Client: What is the target, and where on it does the binder sit?

Consultant: It is putative defensin-like protein 187 from Brassicaceae, possibly just one domain of it. The modelled site is mostly strand, with adjoining loops and a little helix.

Client: The target sequence is: MKNSSIMFVLIVVFLISSSENQKMVGEAKQCKTGWACFGEDACKEKCMAKYKGVGTVTYFPFPPETIIIYCECLYDC

The starting binder, a nanobody, is: QVQLVESGGALVQPGGSLRLSCAASGFTDPIPYPRWYRQAPGKEREWVAGMNIVDNSISYEDSVKGRFTISRDDARNTVYLQMNSLKPEDTAVYYCNVFSDKEYWGQGTQVTVSS

This is the structural model for those sequences.
């Protein structure tokens, strides 16, 4: 019981320290930009070419009758 | 800089026709969602017509169906609204609207339909 409790505490402390050490060391700044696009391929291509970033499409309603395809571009800045 | 400039608004008699133009400048990519809106005095701005270039669909507000036609000329980066069989209730300021990195509006062009 005492040995199990001590090992439990050490494991928890180690896991907490490992989790903090597993966080990205160095704070890469992430910037976000976006634009209406024609689809996923165009989004990824422009985001890589212009920003060296990762492009992901999202969809949202733009009333009254349009669903917008929007490119979200994440990049290091 | 990005700009939208409407033109072609005029005073016209009922039953007449006008063609509005929206010249877009400063955009580096094709614009998938051009639209026309209008605002009559004392009323809220209302959607009139739109194109979805991604799926090649076109839609109109019910009161203008069969009378108005939205189109575009990619070579000139210009969107049009052909308005036929004009009625006094079509009197409004007409606005071009596009979505790119954000929503953009032109300054508007006045259409007045009166005898």
């Amino acid at each position: 019981m005492k040995n199990s409790s001590i090992m439990f505490v050490l494991i928890v402390v180690f896991l907490i320290s490992s989790s903090e050490n597993q966080k990205m060391v160095g704070e890469a700044k992430q910037c976000k930009t976006g634009w209406a696009c024609f689809g996923e391929d165009a989004c990824k291509e422009k985001c890589m070419a212009k920003y060296k970033g990762v492009g992901t499409v999202t969809y949202f309603p733009f009333p009254p009758e349009t669903i917008i395809i929007y490119c979200e571009c994440l990049y290091d800045c | 800089q990005v700009q939208l400039v409407e033109s072609g608004g005029a005073l016209v008699q009922p039953g007449g026709s006008l063609r509005l133009s929206c010249a877009a400048s400063g955009f580096t990519d094709p614009i998938p969602y051009p639209r026309w809106y209008r605002q009559a005095p004392g009323k809220e701005r209302e959607w009139v017509a739109g194109m979805n270039i991604v799926d090649n669909s076109i839609s109109y507000e019910d009161s203008v169906k069969g009378r108005f036609t939205i189109s575009r000329d990619d070579a000139r980066n210009t969107v049009y609204l052909q308005m036929n069989s004009l009625k006094p209730e079509d009197t409004a300021v007409y606005y071009c609207n596009v979505f790119s990195d954000k929503e953009y509006w032109g300054q508007g062009t006045q259409v007045t339909v009166s005898s």

Which residues make up that site?

Consultant: On the target, it spans G34 to F38, the helical K46, and most of F60 to Y70, whose strands turn at P63 and P64. Numbering runs sequentially along each chain, with no antibody scheme. Every structure and outcome here is computed, and none is measured. Each trial is compared with the parent sequence, meaning the best design so far.

Client: What does I53T do in the binder's CDR2?

Consultant: It is predicted to be harmful. Binder I53 rests against target F38, whereas the threonine variant has no reliable modelled placement. A smaller, more polar side chain may suit that aromatic ring less well. The parent sequence stands.

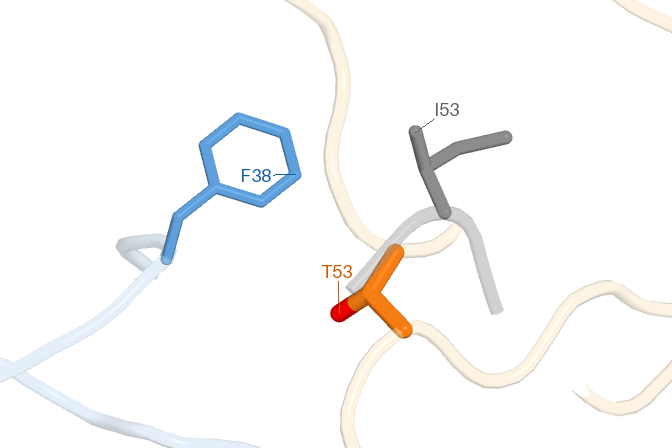
I53T beside target F38, with the old side chain gray, the new one orange and target residues blue. In every panel, a dashed line is a polar contact in that particular model; only those that persist from model to model count as bonds in the text.

Client: And Y33I, in CDR1?

Consultant: The variant is a poorer predicted binder and is dropped. Binder Y33 lies against target A36, T66 and I68 and hydrogen bonds to the I69 backbone. Isoleucine has neither the ring nor the hydroxyl, though its contacts are unknown because the complex is uncertain.

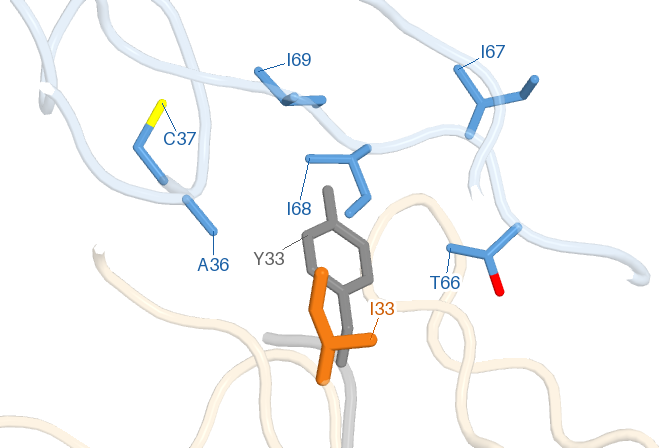
Y33I laid onto the earlier pose, with target A36, T66, I68 and I69.

Client: How does R35Y fare, also in CDR1?

Consultant: The predicted effect is negative, so arginine stays. Binder R35 leans on target F62 and hydrogen bonds to T66 and the backbone of F62 and P63. No trustworthy arrangement emerges with tyrosine, which probably cannot mimic arginine's fan of hydrogen bond donors.

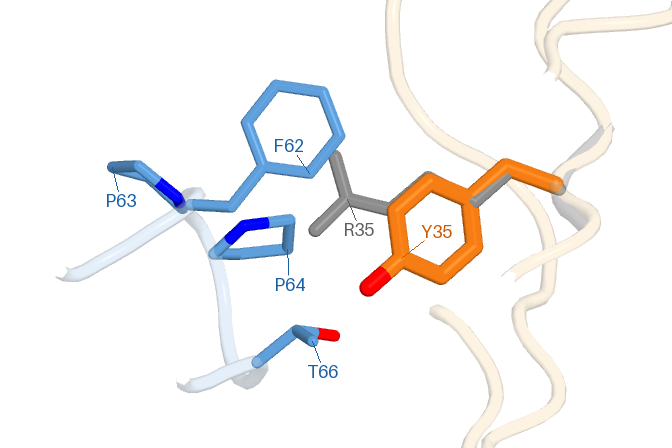
R35Y laid onto the earlier pose, with target F62, P63, P64 and T66.

Client: What about D101E in CDR3?

Consultant: It is predicted to be harmless, with no gain, and is not adopted. Binder D101 only grazes target G34, W35 and Y70. The longer glutamate settles against W35, but that peripheral contact seems to add little.

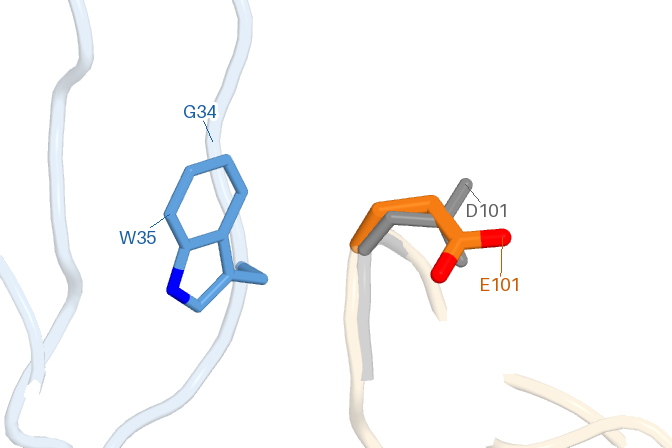
D101E with target G34 and W35.

Client: What if Y33W and R35M come together?

Consultant: That variant is expected to be a much weaker binder and is discarded. Its placement is unresolved. Tryptophan lacks the tyrosine hydroxyl that can reach the target's I69 backbone, and methionine lacks arginine's donors for the backbone of F62 and P63. Either could matter, and this trial cannot separate them.

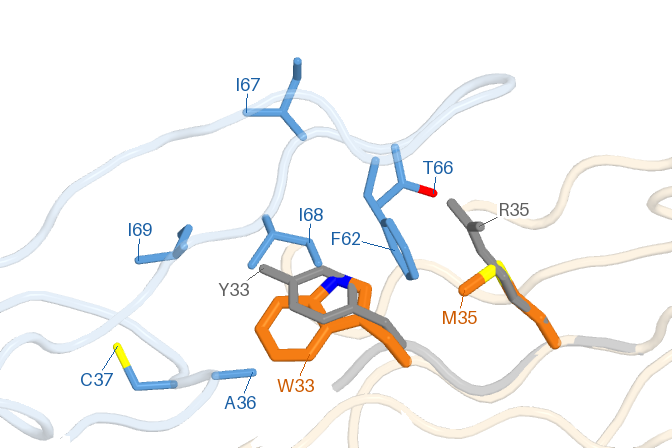
Y33W and R35M laid onto the earlier pose, with target A36, F62, T66, I68 and I69.

Client: How about I53L in CDR2 with S100F in CDR3?

Consultant: The pair is predicted to be helpful and enters the parent sequence. Binder L53 keeps the nonpolar contact with target F38. Binder F100 preserves serine's backbone-to-backbone hydrogen bond with target A36 and adds contact with W35. Elsewhere, binder N52 gains a hydrogen bond to target T66, and binder S59 meets E65. Neither substitution can be credited alone.

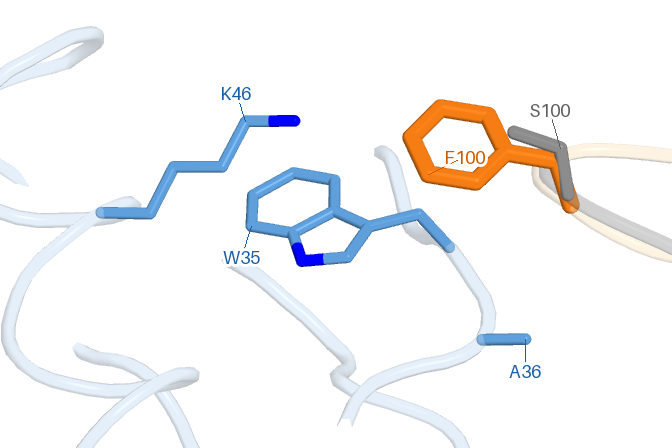
S100F with target W35, A36 and K46.

Client: What happens with R35W?

Consultant: It is predicted to be damaging and is left out. In this parent sequence, binder R35 has a salt bridge to target E65 alongside its backbone hydrogen bonds. Tryptophan touches target F62 and I68 but forms none of those polar links. Binder F99 gains target A36 and loses F62, while framework W47 loses E65. Nonpolar bulk appears a poor exchange for arginine's bonding.

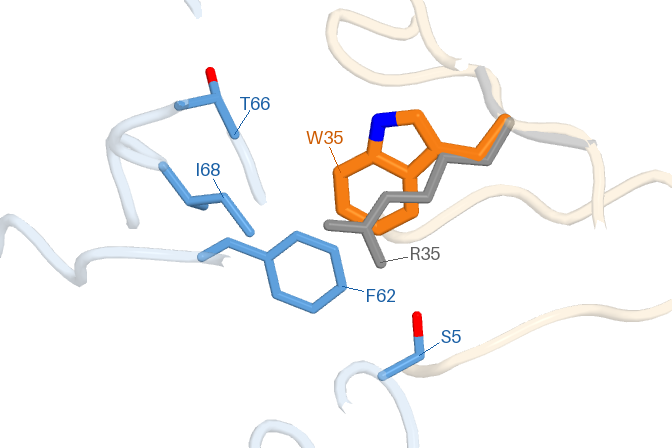
R35W, with the old binder laid onto the new pose, near target F62, T66 and I68.

Client: And F100K?

Consultant: The predicted effect is neutral, and phenylalanine stays. Lysine gives up the contact with target W35 but keeps the backbone hydrogen bond to A36. That suggests the aromatic ring is dispensable here.

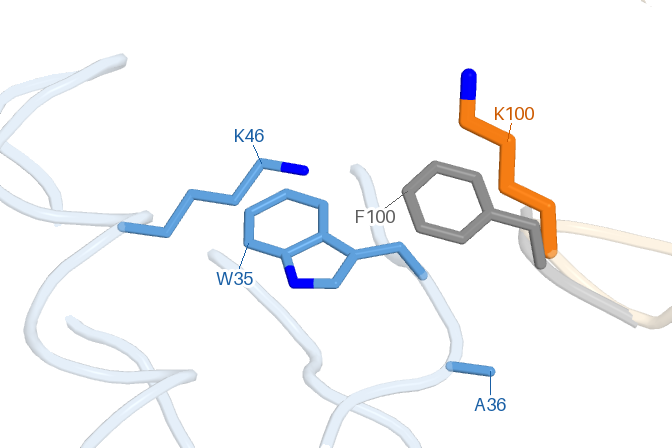
F100K with target W35, A36 and K46.

Client: What do F99L and D101E do together in CDR3?

Consultant: They are predicted to be tolerated, without advantage, so the parent sequence holds. Binder F99 nestles among target F60, F62, I68 and Y70, while the smaller leucine reaches A36 and F62. Binder E101 again meets target W35, and binder V54 loses I69. Leucine may be greasy enough for this patch, though glutamate could be masking a cost.

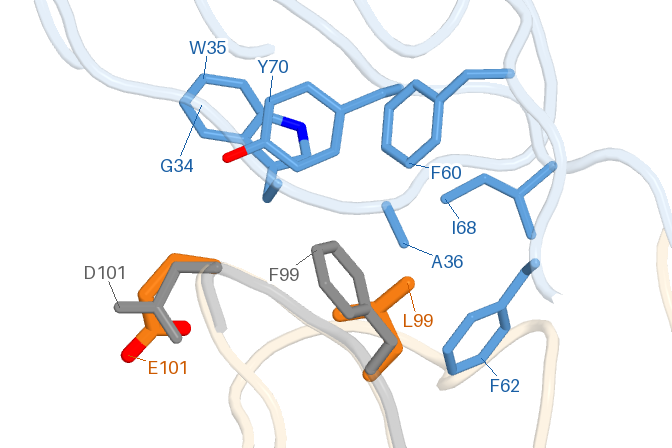
F99L and D101E with target W35, A36, F60, F62, I68 and Y70.

Client: What about Y33F with R35M?

Consultant: The predicted effect is strongly negative, and neither is kept. Binder F33 touches target A36, I68 and I69 but loses the hydrogen bond to I69. Binder M35 retains only contact with target F62. Binder W47 and S59 also part from target E65, and N52 from T66. The lost polar bonds are a likely cause, with each substitution's share unknown.

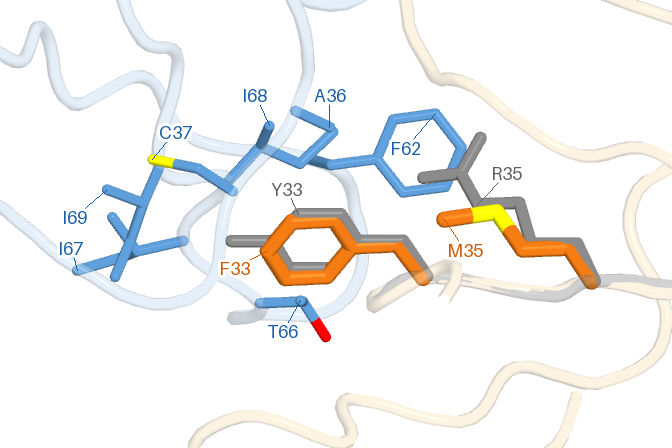
Y33F and R35M, with the old binder laid onto the new pose, near target A36, F62, I68 and I69.

Client: How does S59A in CDR2 come out?

Consultant: Predicted binding is essentially unchanged, so serine remains. Alanine sits against target E65 just as serine does, suggesting the hydroxyl contributes little.

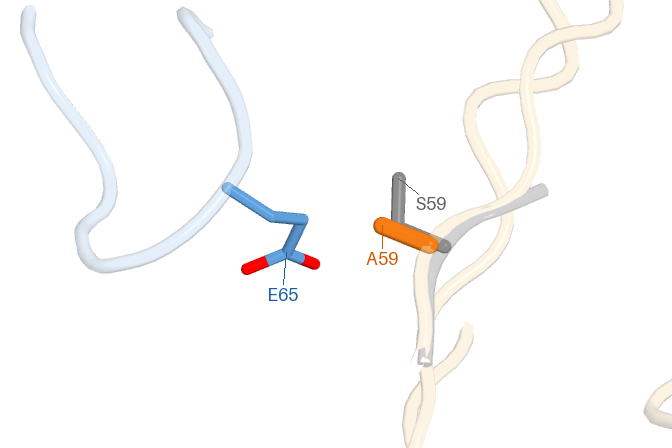
S59A beside target E65.

Client: And F100R?

Consultant: It is predicted to be harmless but no better, and is passed over. Like lysine, arginine loses target W35 and retains the backbone hydrogen bond to A36, an interaction that needs no particular side chain.

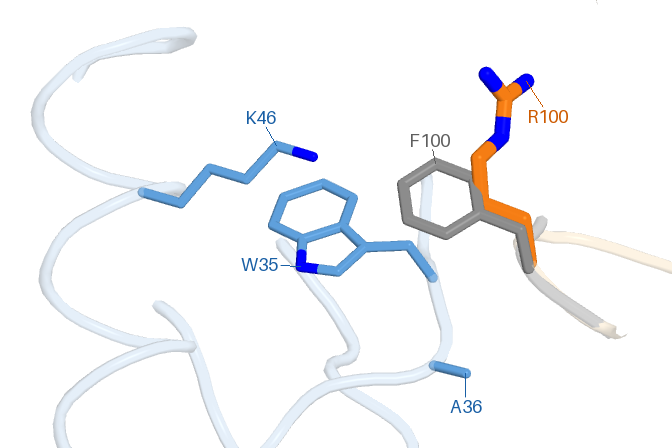
F100R with target W35, A36 and K46.

Client: What does D29N do in CDR1?

Consultant: This variant is expected to be a weaker binder, so aspartate stays. Binder D29 forms a salt bridge with target K46. Asparagine is similar in size and still touches the lysine, but it is uncharged, which points to the lost charge pairing as the cause.

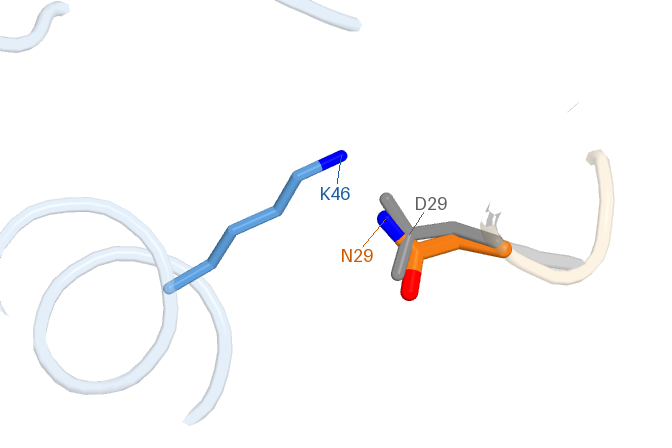
D29N, with the old binder laid onto the new pose, beside target K46.

Client: How about P32L, in the same loop?

Consultant: It is predicted to be advantageous and joins the parent sequence. Leucine touches target A36, C37 and F38, as proline does. Meanwhile binder P30 and L53 lose target F38, and binder V54 loses I69, so the contacts alone don't explain the gain. Leucine may fit this nonpolar surface more snugly or let the loop relax.

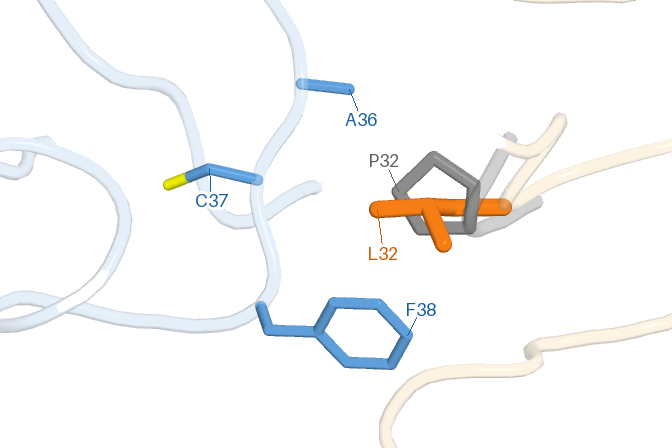
P32L with target A36, C37 and F38.

Client: What comes of D29E with G50D in CDR2?

Consultant: The result is a far poorer predicted binder and is set aside. Binder E29 keeps the salt bridge to target K46 and also lies against that residue. Binder G50 just brushes target E65, whereas D50 skims P64 and T66. A new negative charge near E65, in a space previously holding only glycine, is a plausible problem, but neither substitution is tested alone.

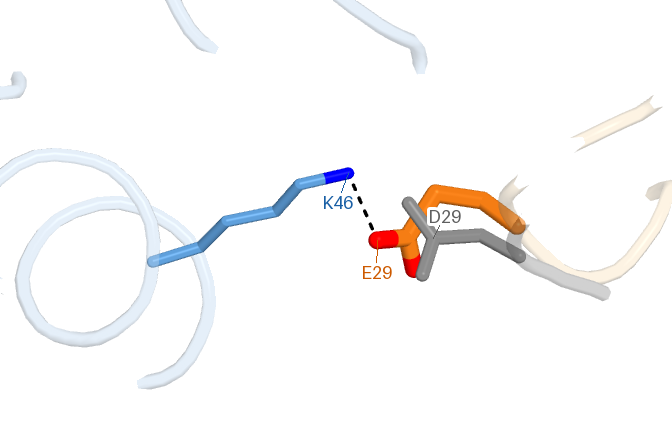
D29E beside target K46.

Client: And L32G with F99Y?

Consultant: Together they are predicted to be very damaging, and the parent sequence stands. Glycine gives up leucine's hold on target A36 and C37 and scarcely reaches F38. Binder Y99 keeps phenylalanine's partners, target F60, F62, I68 and Y70. Binder P30 and L53 regain target F38, and V54 regains I69, without rescuing the design. Losing leucine may leave a gap, though tyrosine's hydroxyl could also be unwelcome.

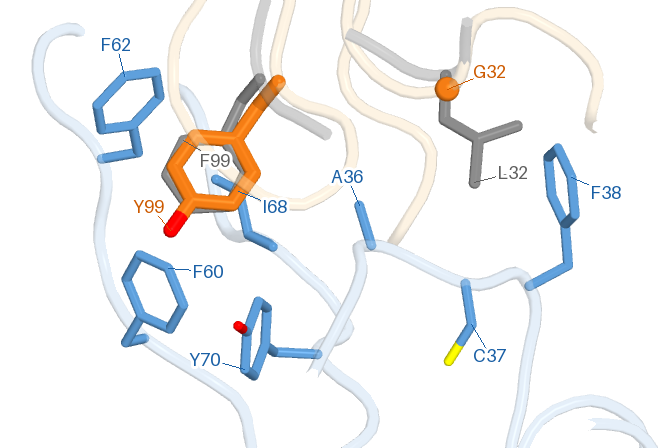
F99Y and L32G with target A36, C37, F38, F60, F62, I68 and Y70.

Client: What does Y33F do by itself?

Consultant: It is predicted to be severely harmful, so tyrosine remains. Phenylalanine keeps the ring contacts with target A36, T66 and I68, but the hydrogen bond to the I69 backbone disappears. Since only the hydroxyl is removed, that bond appears central, consistent with the other substitutions at this position.

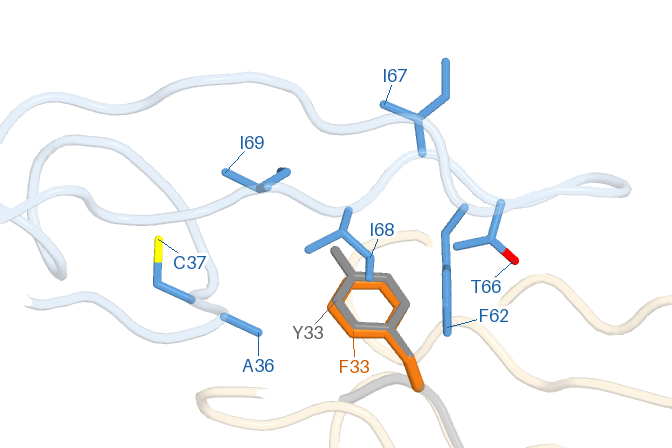
Y33F with target A36, T66, I68 and I69.

Client: How do D29N and R35S fare together?

Consultant: The variant is expected to be a far weaker binder and is not kept. No dependable complex emerges, so its contacts are unknown. The substitutions remove the binder charges that pair with target K46 and E65, and serine is probably too short to replace arginine's backbone hydrogen bonds. Both may contribute.

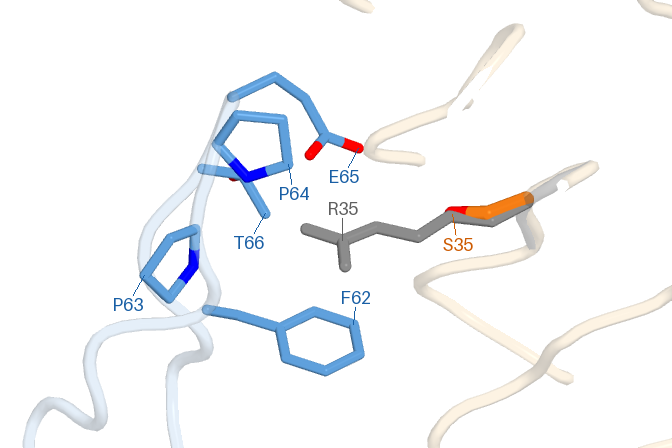
R35S laid onto the earlier pose, with target F62, P63, P64, E65 and T66.

Client: What about F100T?

Consultant: The predicted effect is positive, and threonine is carried forward. It loses target W35 and keeps the backbone hydrogen bond to A36, while neighboring binder F99 gains contact with A36. Lysine and arginine keep that bond without any benefit, so it cannot be the whole explanation. Threonine's branched side chain favors an extended backbone, which may help it pair with the target's strand.

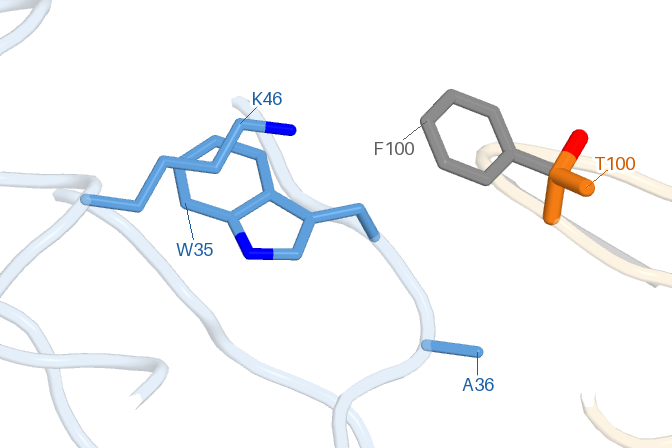
F100T with target W35, A36 and K46.

Client: Which design is best overall?

Consultant: The one carrying P32L, I53L and S100T relative to the start. It is a far better predicted binder than the starting design, and its interface is modelled with confidence.

Its sequence is: QVQLVESGGALVQPGGSLRLSCAASGFTDPILYPRWYRQAPGKEREWVAGMNLVDNSISYEDSVKGRFTISRDDARNTVYLQMNSLKPEDTAVYYCNVFTDKEYWGQGTQVTVSS

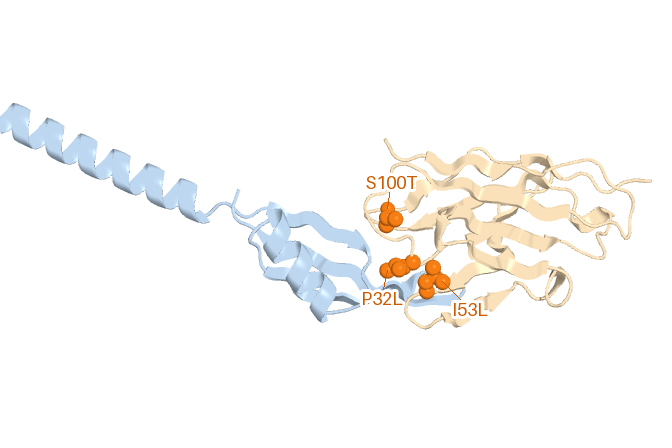
The whole final complex, with the target pale blue, the binder pale orange and side chains that differ from the start as orange spheres.

Client: So what does this target want from a binder?

Consultant: The predictions favor precise polar anchors around a nonpolar center. On the binder, they favor tyrosine at 33, its hydroxyl reaching the target's I69 backbone, and arginine at 35, engaging target E65 and the backbone of F62 and P63. A negative charge at 29 complements target K46.

For the nonpolar surface, they favor leucine at binder position 32 against target C37 and F38, and a hydrophobic residue at 99 facing the patch around F62, with phenylalanine covering it broadly. Position 53 fares better with isoleucine than threonine, and ends as leucine. Position 100 bonds through its backbone to target A36 and accepts varied side chains, with threonine preferred. Binder W47 and N52 support the interface at target E65 and T66, while positions 59 and 101 tolerate the modest changes tried.

The predictions argue against removing the hydroxyl at 33, replacing the arginine at 35 or neutralizing 29. Glycine at 32 and aspartate at 50 also look risky, though each appears only alongside another substitution.